# Editing a minibinder against a Breznakia DUF1307 protein

The target is a DUF1307 domain-containing protein from Breznakia.

Target sequence: MKKTIIGLLLCLILVGCSGSSNKTVCTFSKGSDSYEITITEDREKIGHVNYTITSVDEQYKDLKEDDVKSFETLMQQQVDGKKGIEIEVDAKDDALSITFKLDIQKLDTIPDVLLNSGKSLDELKVMTVKDFKKTLENEGATCK

Starting binder sequence: MTEEERRKKEFREVLEEYKKVREKHGINERGAKILEELMERLIEDGGIAFFALSFLLSVMEDYIKILQ

Here is the predicted structure of the unmutated complex.
């Protein structure tokens, strides 16, 4: 076997370990609404959190691009001047999605989307992904 | 009363205040109505939805402050 084949095997092993060990996905669903929280690790601590809400309703079929952008602007105004928070709003067919993109280590205020966690900002920055996962499970999420 | 029902009641009280302020000031653009409707749905969902409700409250508080 050549060095290239050995190098590929080592890369596959490293990628597998990194990929499977640094991302946690938590979900919750009720009625026509679904929630997905994706948590990445940074040395066992929380790196990024993407909190997505998807709401399904027939009324959303009539949303135009300007309506979606107006709503996104409204939401974004709440995070203007804050570090580590971005918001996206998307609409497709009868589904409206809001995603909060959080860079936990960059945050300079506790994001309101996390206020119900019962943790301070300093606690969130040192919290492990394992502990944050358990917090979400206690609130009814299923995590993998 | 369960903890979830207590939280729902608290969020619903804030939602009713938002409705009053929005109506008092004639705010009818689609985004403001979507916020109100989404808040209602998330309150009924409970559980992990409560994490997002705190952010929606912040949006509503800013509206209330700007209009008052």
């Amino acid at each position: 076997m050549k060095k290239t084949i050995i190098g590929l095997l080592l890369c596959l092993i490293l990628v597998g370990c990194s990929g499977s060990s640094n991302k946690t996905v938590c979900t919750f669903s009720k009625g026509s609404d679904s929630y997905e929280i994706t948590i990445t690790e940074d040395r066992e601590k929380i790196g990024h959190v993407n909190y997505t809400i998807t709401s399904v309703d027939e009324q959303y079929k009539d949303l135009k691009e300007d309506d979606v952008k107006s709503f996104e602007t409204l939401m974004q105004q709440q995070v203007d001047g804050k570090k580590g928070i971005e918001i996206e709003v998307d609409a497709k067919d009868d589904a409206l999605s809001i995603t909060f993109k959080l860079d936990i280590q960059k945050l300079d205020t506790i994001p309101d989307v996390l206020l119900n966690s019962g943790k301070s900002l300093d606690e969130l920055k040192v919290m492990t992904v394992k502990d944050f996962k358990k917090t979400l499970e206690n609130e009814g999420a299923t995590c993998k | 009363m369960t903890e979830e029902e207590r939280r729902k009641k608290e969020f619903r009280e804030v939602l009713e205040e938002y409705k009053k302020v929005r109506e008092k000031h004639g705010i009818n653009e689609r985004g403001a109505k979507i916020l109100e409707e989404l808040m209602e749905r998330l309150i009924e969902d409970g559980g992990i939805a409560f994490f997002a409700l705190s952010f929606l409250l912040s949006v509503m508080e800013d509206y209330i402050k700007i209009l008052q």

All structures and binding outcomes here are computational predictions, and none comes from an assay.

## Step 1

Q: How does the starting binder respond to Arg7→Lys, Glu37→Ile and Ile66→Arg, one edit in each helix?

A: It ranks better, and the edited design becomes the baseline. Binder Ile37 trades a hydrogen bond to target Gln59 for packing against Gln59 and Tyr60, whose ring suits a nonpolar neighbor. Binder Arg66 adds a hydrogen bond to target Gln77, while position 7 loses its salt bridge to target Glu139. No single edit can be credited.

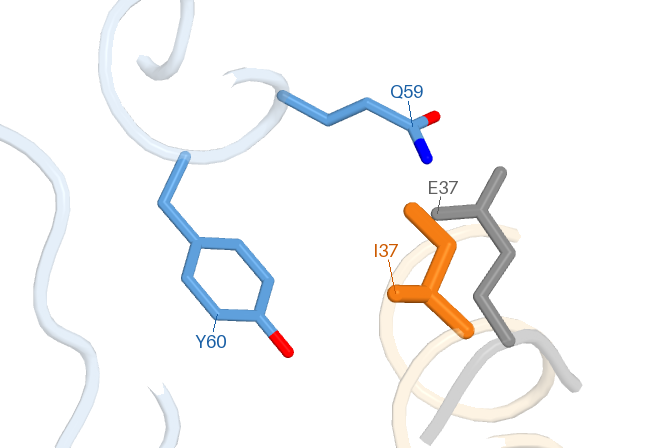
Binder Glu37→Ile beside target Gln59 and Tyr60, with the old side chain gray, the new one orange and target residues blue. In every panel, a dashed line is a polar contact in that particular model; the discussion ignores those that don't recur across predictions.

## Step 2

Q: What follows from Ala49→Ile, Phe51→Lys and Phe55→Ile in binder helix 3?

A: Binding is predicted to weaken greatly. Position 49 still touches target Tyr35, but binder Lys51 leaves target Tyr51, Phe100 and Leu102, and binder Ile55 no longer reaches target Met75, Val79 or Ile87. The lysine's new salt bridge to target Glu139 apparently cannot repay the lost hydrophobic packing.

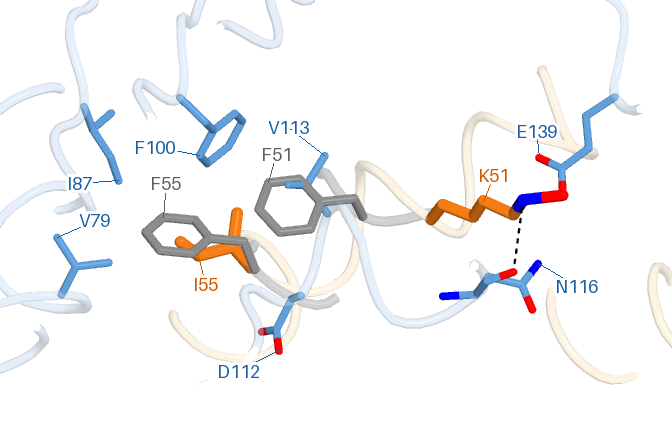
Binder Phe51→Lys and Phe55→Ile with target Val79, Ile87, Phe100 and Glu139.

## Step 3

Q: How does the binder fare with Ala32→Pro in helix 2 and Gly47→Pro in helix 3?

A: The pair is predicted to be beneficial and joins the baseline. Glancing contacts become firmer, with binder Pro32 against target Leu74 and binder Pro47 against target Glu139. Both prolines lie near the starts of helices, where their rings may steady the backbone while adding contact surface.

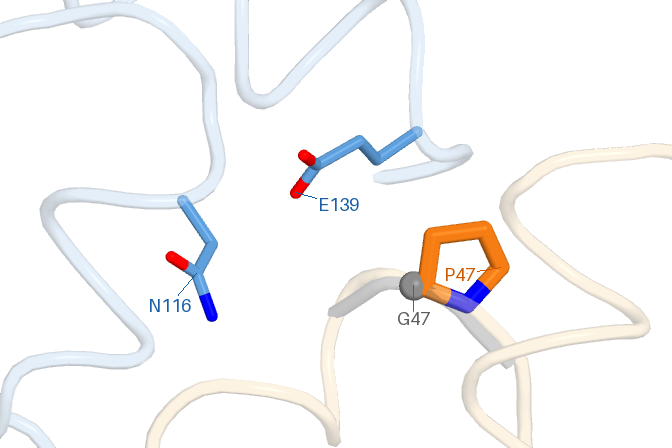
Binder Gly47→Pro near target Asn116 and Glu139.

## Step 4

Q: What do Phe55→Leu, Ser58→His and Asp62→Thr do along binder helix 3?

A: The design ranks worse, so the baseline stands. Binder His58 and Thr62 engage target Gln78 more closely. Binder Leu55, however, keeps target Phe100 and picks up Ile85 at the cost of Met75, Gln78, Val79 and Ile87. An aliphatic side chain may fill this pocket less well than an aromatic ring.

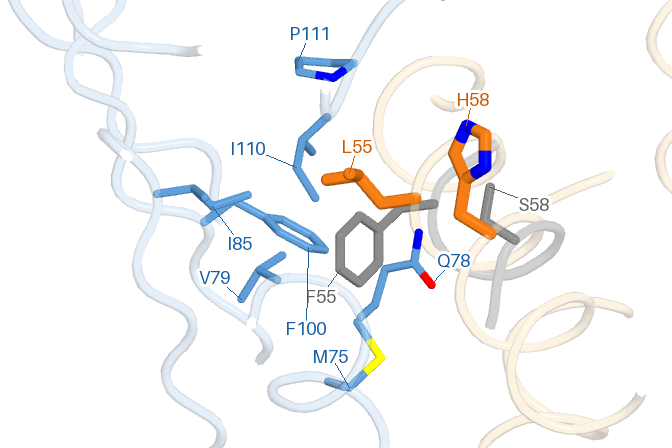
Binder Phe55→Leu and Ser58→His with target Met75, Gln78, Val79, Ile85 and Phe100.

## Step 5

Q: Where does a binder with Val21→Ala, Asp45→Gln and Ser58→Ala rank?

A: About level with the baseline, which is retained. In helix 2, binder Gln45 replaces a like-charge pairing with target Asp33 by a hydrogen bond and still bonds to target Tyr35. Binder Ala58 makes a backbone hydrogen bond to target Gln78, and position 21 has no steady target contact. The seemingly better chemistry brings no net gain.

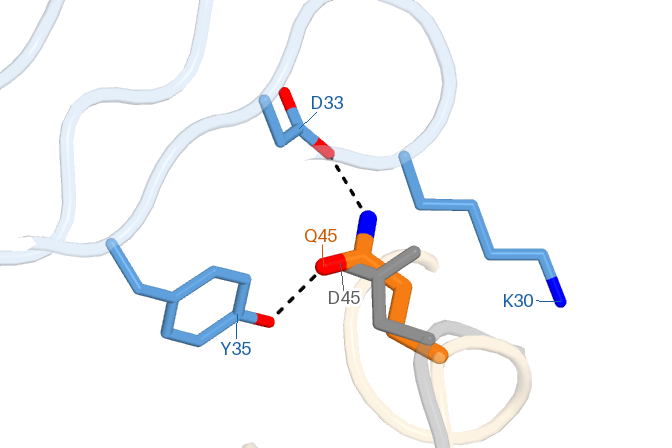
Binder Asp45→Gln beside target Lys30, Asp33 and Tyr35.

## Step 6

Q: What if the binder pairs Lys7→Arg in helix 1 with Ser58→Ala in helix 3?

A: The edits are predicted to be neutral and are not kept. Binder Arg7 hydrogen-bonds to the backbone of target Val113, which the lysine only grazes, and binder Ala58 again bonds through its backbone to target Gln78. Neither swap seems to matter much.

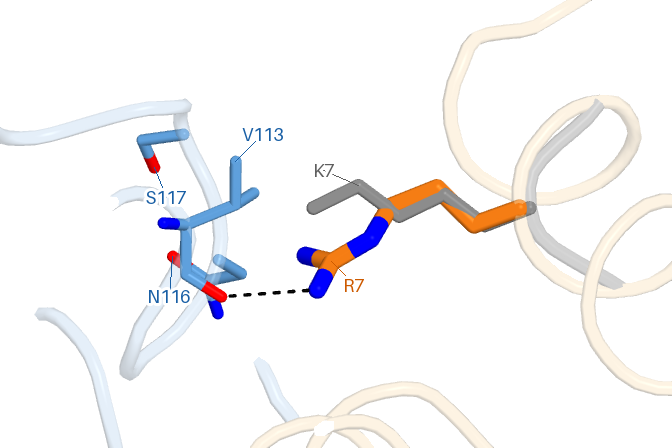
Binder Lys7→Arg near target Val113, Asn116 and Ser117.

## Step 7

Q: What is the effect of Met39→Leu with Asp45→Gln in binder helix 2?

A: This design is predicted to bind far worse. Binder Gln45 bonds to target Asp33 and Tyr35 as in step 5, and neither residue at binder position 39 steadily touches the target. Elsewhere, binder Ile48 loses target Tyr35. Since Gln45 is tolerated in other company, Leu39 may disturb the binder's own packing, but the contacts do not explain so large a drop.

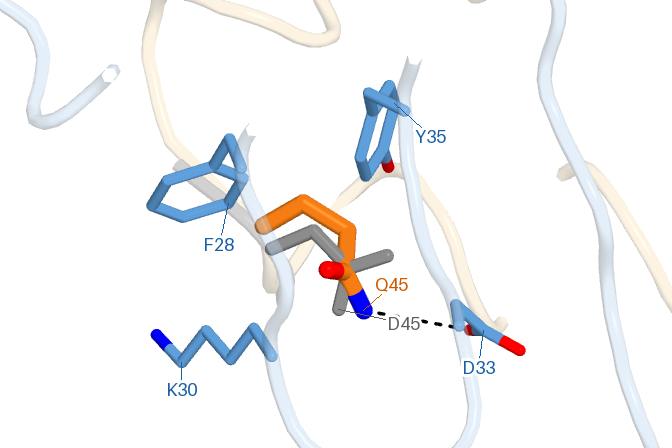
Binder Asp45→Gln with target Phe28, Lys30, Asp33 and Tyr35.

## Step 8

Q: How do Lys7→Arg in helix 1 and Arg41→Asn in helix 2 affect the binder?

A: They are predicted to be tolerated, without displacing the baseline. Binder Asn41 gives up salt bridges to target Asp33 and Asp57 but hydrogen-bonds to Ser55 and Asp57, while binder Arg7 rests against target Val113. Neutral hydrogen bonding seems able to stand in for charge at this acidic patch.

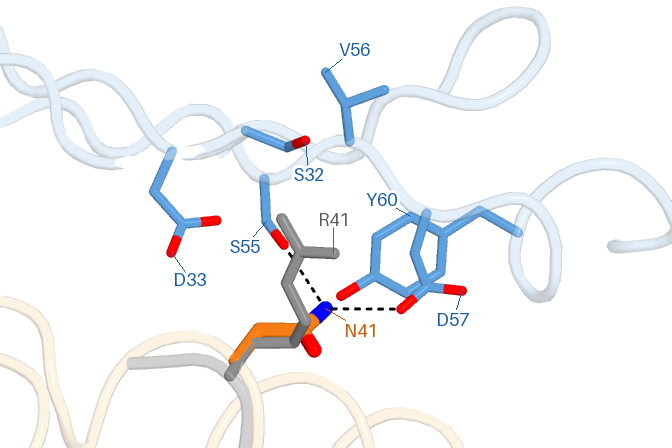
Binder Arg41→Asn among target Asp33, Ser55, Val56 and Asp57.

## Step 9

Q: Binder helix 2 takes Arg30→Tyr, Pro32→Trp and Leu42→His. What happens?

A: The ranking hardly moves, and the baseline stays. Binder Tyr30 loses the arginine's salt bridge to target Asp67, and binder Trp32 only brushes target Leu74. Binder His42 keeps target Ile53 and adds hydrogen bonds to Tyr35 and Ser55. Gains and losses may cancel.

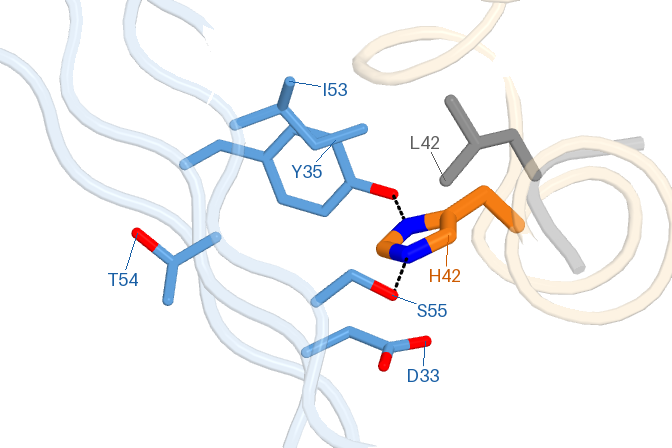
Binder Leu42→His with target Asp33, Tyr35, Ile53 and Ser55.

## Step 10

Q: What comes of Val14→Thr in binder helix 1 and Pro47→Glu in helix 3?

A: The pair is predicted to be deleterious. Binder Glu47 loses the proline's contact with target Glu139, perhaps through charge repulsion or a looser helix start. Binder position 14 has no steady target contact either way, though an effect on the fold cannot be excluded.

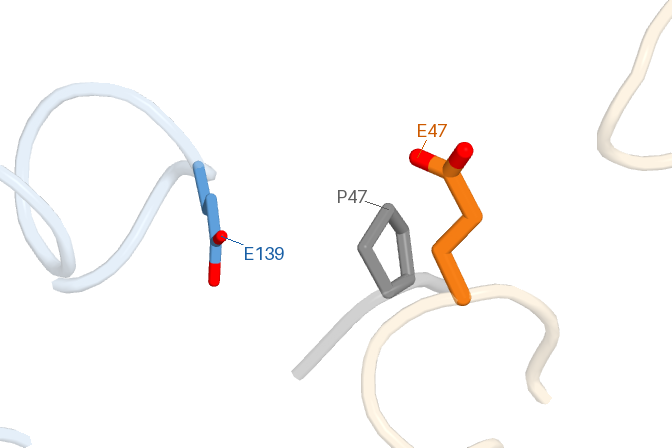
Binder Pro47→Glu and target Glu139.

## Step 11

Q: How does the binder rank with Arg41→His in helix 2 and Asp62→Ser in helix 3?

A: About the same, so neither edit is carried forward. Binder His41 replaces the arginine's salt bridges with hydrogen bonds to target Asp33, Ser55 and Asp57, and binder Ser62 gains one to target Gln78. As with asparagine, the acidic patch appears to accept another polar partner.

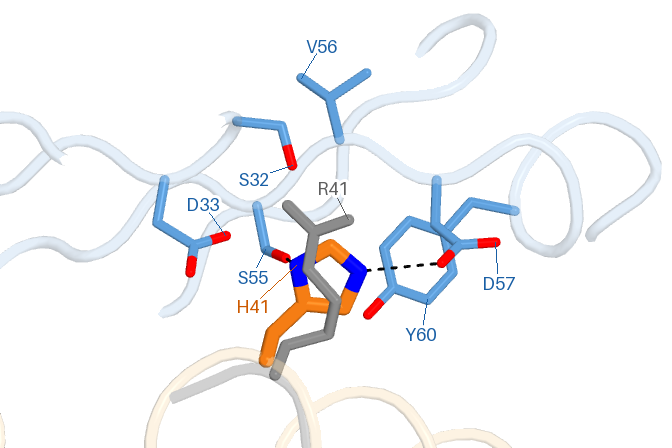
Binder Arg41→His among target Asp33, Ser55, Val56 and Asp57.

## Step 12

Q: What is expected of Phe51→His and Phe55→Tyr in binder helix 3?

A: The combination is predicted to be neutral, leaving the baseline in place. Binder Tyr55 preserves the phenylalanine's packing and hydrogen-bonds to the backbone of target Met75. Binder His51 loses target Phe100, Leu102 and Leu114 but keeps Tyr51 and bonds to Glu139. Compared with steps 2 and 4, this suggests that retaining aromatic rings matters.

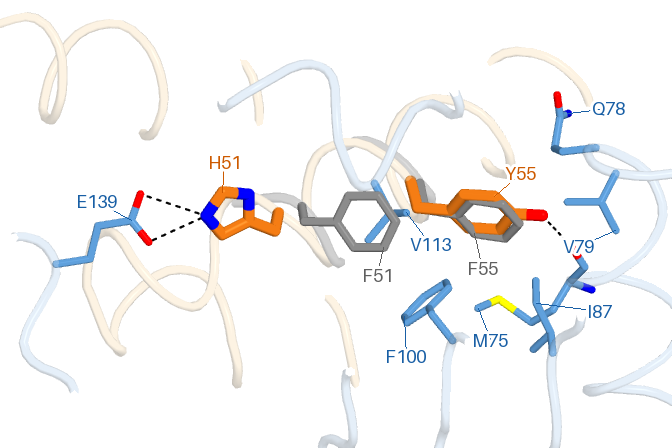
Binder Phe51→His and Phe55→Tyr with target Met75, Val79, Ile87, Phe100 and Glu139.

## Step 13

Q: What do Gly31→Pro, Glu44→Asp and Asp45→His bring to binder helix 2?

A: Predicted binding is essentially unchanged, and they are not adopted. Binder Pro31 settles against target Ser70 and Phe71, while its neighbor Pro32 loses target Leu74. Binder Asp44 keeps the bond to target Lys30, made through the binder's backbone. Binder His45 removes the like charge beside target Asp33 and retains the hydrogen bond to Tyr35, which may be why it fits.

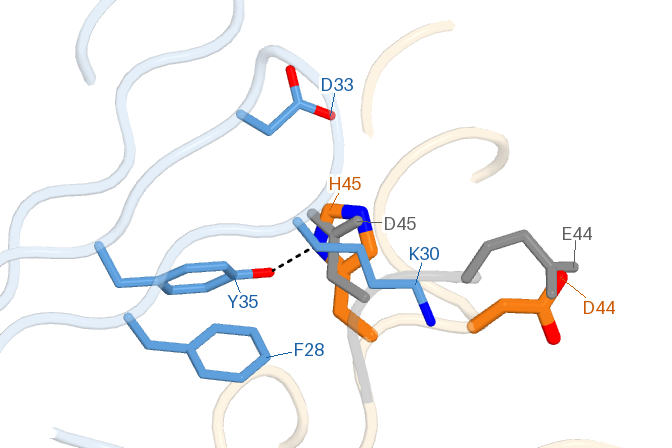
Binder Glu44→Asp and Asp45→His near target Phe28, Lys30, Asp33 and Tyr35.

## Step 14

Q: How does the binder respond to Leu35→Lys in helix 2 and Ser54→Asp in helix 3?

A: It ranks far worse. The variant cannot be placed reliably on the target, so its contacts are unknown. In the baseline, binder Leu35 lies against target Phe71 and binder Ser54 skims target Val113. Charges beside these nonpolar groups are plausibly costly, and either edit could be responsible.

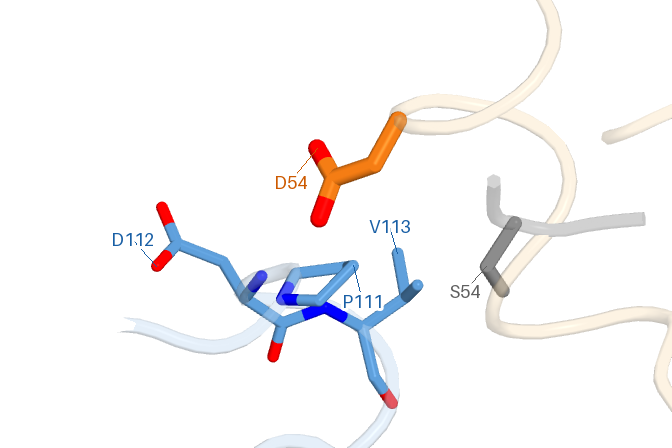
Binder Ser54→Asp, overlaid on the baseline's pose, near target Pro111, Asp112 and Val113.

## Step 15

Q: What results from Arg30→Phe, Ile34→Tyr and Arg41→Lys in binder helix 2?

A: Together they are predicted to be highly damaging. Binder Phe30 loses the salt bridge to target Asp67, binder Tyr34 shifts from target Phe71 to Tyr60, and binder Lys41 pairs with target Asp33 but no longer Asp57. Positions 30 and 41 tolerate other edits, so the bulkier Tyr34 is a reasonable but unproven suspect.

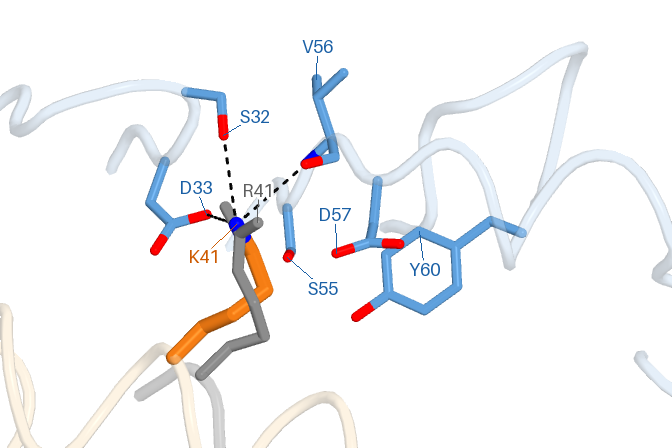
Binder Arg41→Lys among target Ser32, Asp33, Val56 and Asp57.

## Step 16

Q: Binder helix 3 receives Ile48→Asn and Val59→Phe. How does it fare?

A: The design is predicted to bind much worse. Binder Asn48 keeps target Phe28 but loses Tyr35, Ile37 and the backbone hydrogen bond to Tyr51. A small polar group probably suits this hydrophobic sheet surface poorly. Binder Phe59 reaches target Val79 and Ile87, where it might also crowd binder Phe55.

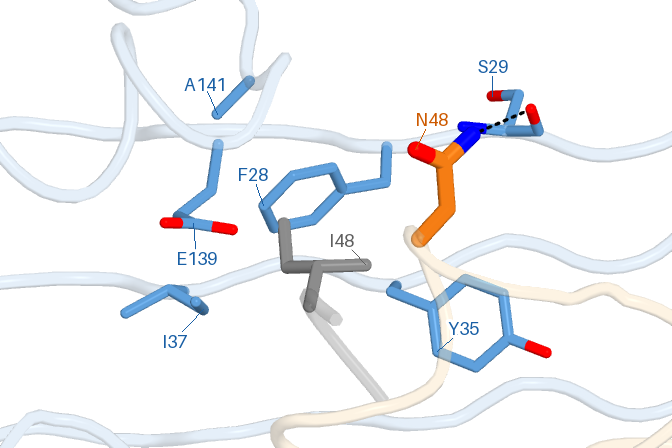
Binder Ile48→Asn with target Phe28, Tyr35 and Ile37.

## Step 17

Q: What about Ile48→Phe and Asp62→Gln in the same binder helix?

A: They are predicted to weaken binding. Binder Phe48 keeps the isoleucine's partners and adds target Leu136, Glu139 and Ala141, while binder position 62 still only grazes target Gln78. Binder Arg30 loses its bond to the backbone of target Gln59, but that also happens in the neutral step 8. The contacts offer no clear explanation.

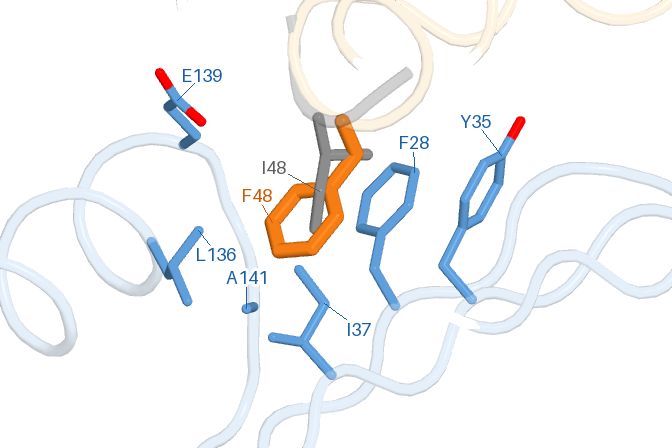
Binder Ile48→Phe with target Phe28, Tyr35, Ile37, Leu136, Glu139 and Ala141.

## Step 18

Q: Where do Leu38→Ile and Asp45→Ile in helix 2 leave the binder?

A: It ranks far worse than the baseline. Binder Ile38 keeps target Ile98 and adds Phe71 and Leu96. Binder Ile45 touches target Phe28, Lys30 and Tyr35 but loses the hydrogen bond to Tyr35, which binder Ala49 also stops touching. Aspartate, glutamine and histidine all make that bond, so its loss may matter, though the altered branching at position 38 could contribute.

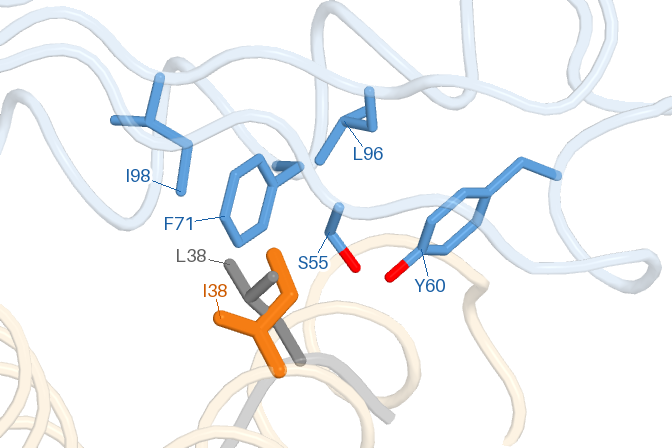
Binder Leu38→Ile near target Phe71, Leu96 and Ile98.

## The best design and what the target wants

The design from step 3 is the best overall and ranks far better than the start, with a confidently predicted interface. It carries Arg7→Lys, Ala32→Pro, Glu37→Ile, Gly47→Pro and Ile66→Arg.

Final binder sequence: MTEEERKKKEFREVLEEYKKVREKHGINERGPKILEILMERLIEDGPIAFFALSFLLSVMEDYIKRLQ

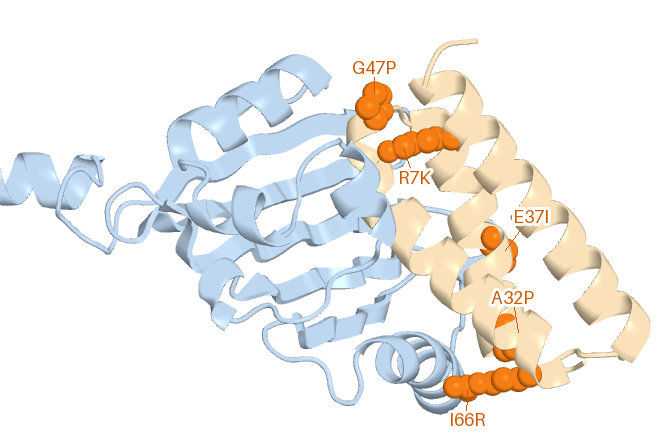
The whole final complex, with the target pale blue, the binder pale orange and side chains that differ from the start as orange spheres.

The predictions favor a hydrophobic face built from binder helices 2 and 3, although each positional preference is inferred from grouped edits. Binder position 55 does best with an aromatic ring against target Met75, Val79, Ile87 and Phe100, and position 51 with a ring against target Tyr51. Isoleucine is favored at binder position 48, over target Phe28, Tyr35 and Ile37, as are aliphatic residues at binder positions 34 and 35, beside target Phe71.

Around this core, the predictions favor binder Pro32, Pro47, Ile37 and Arg66. Binder position 41 accepts arginine, asparagine or histidine near target Asp33 and Asp57, and position 45 appears to need a hydrogen bond to target Tyr35.

The predictions disfavor designs that put charges at binder positions 35, 47, 51 or 54, remove the ring at 55, or replace Ile48 with asparagine or phenylalanine. Even a mild edit away from the interface, such as Met39→Leu, calls for caution, and added contacts alone do not ensure better predicted binding.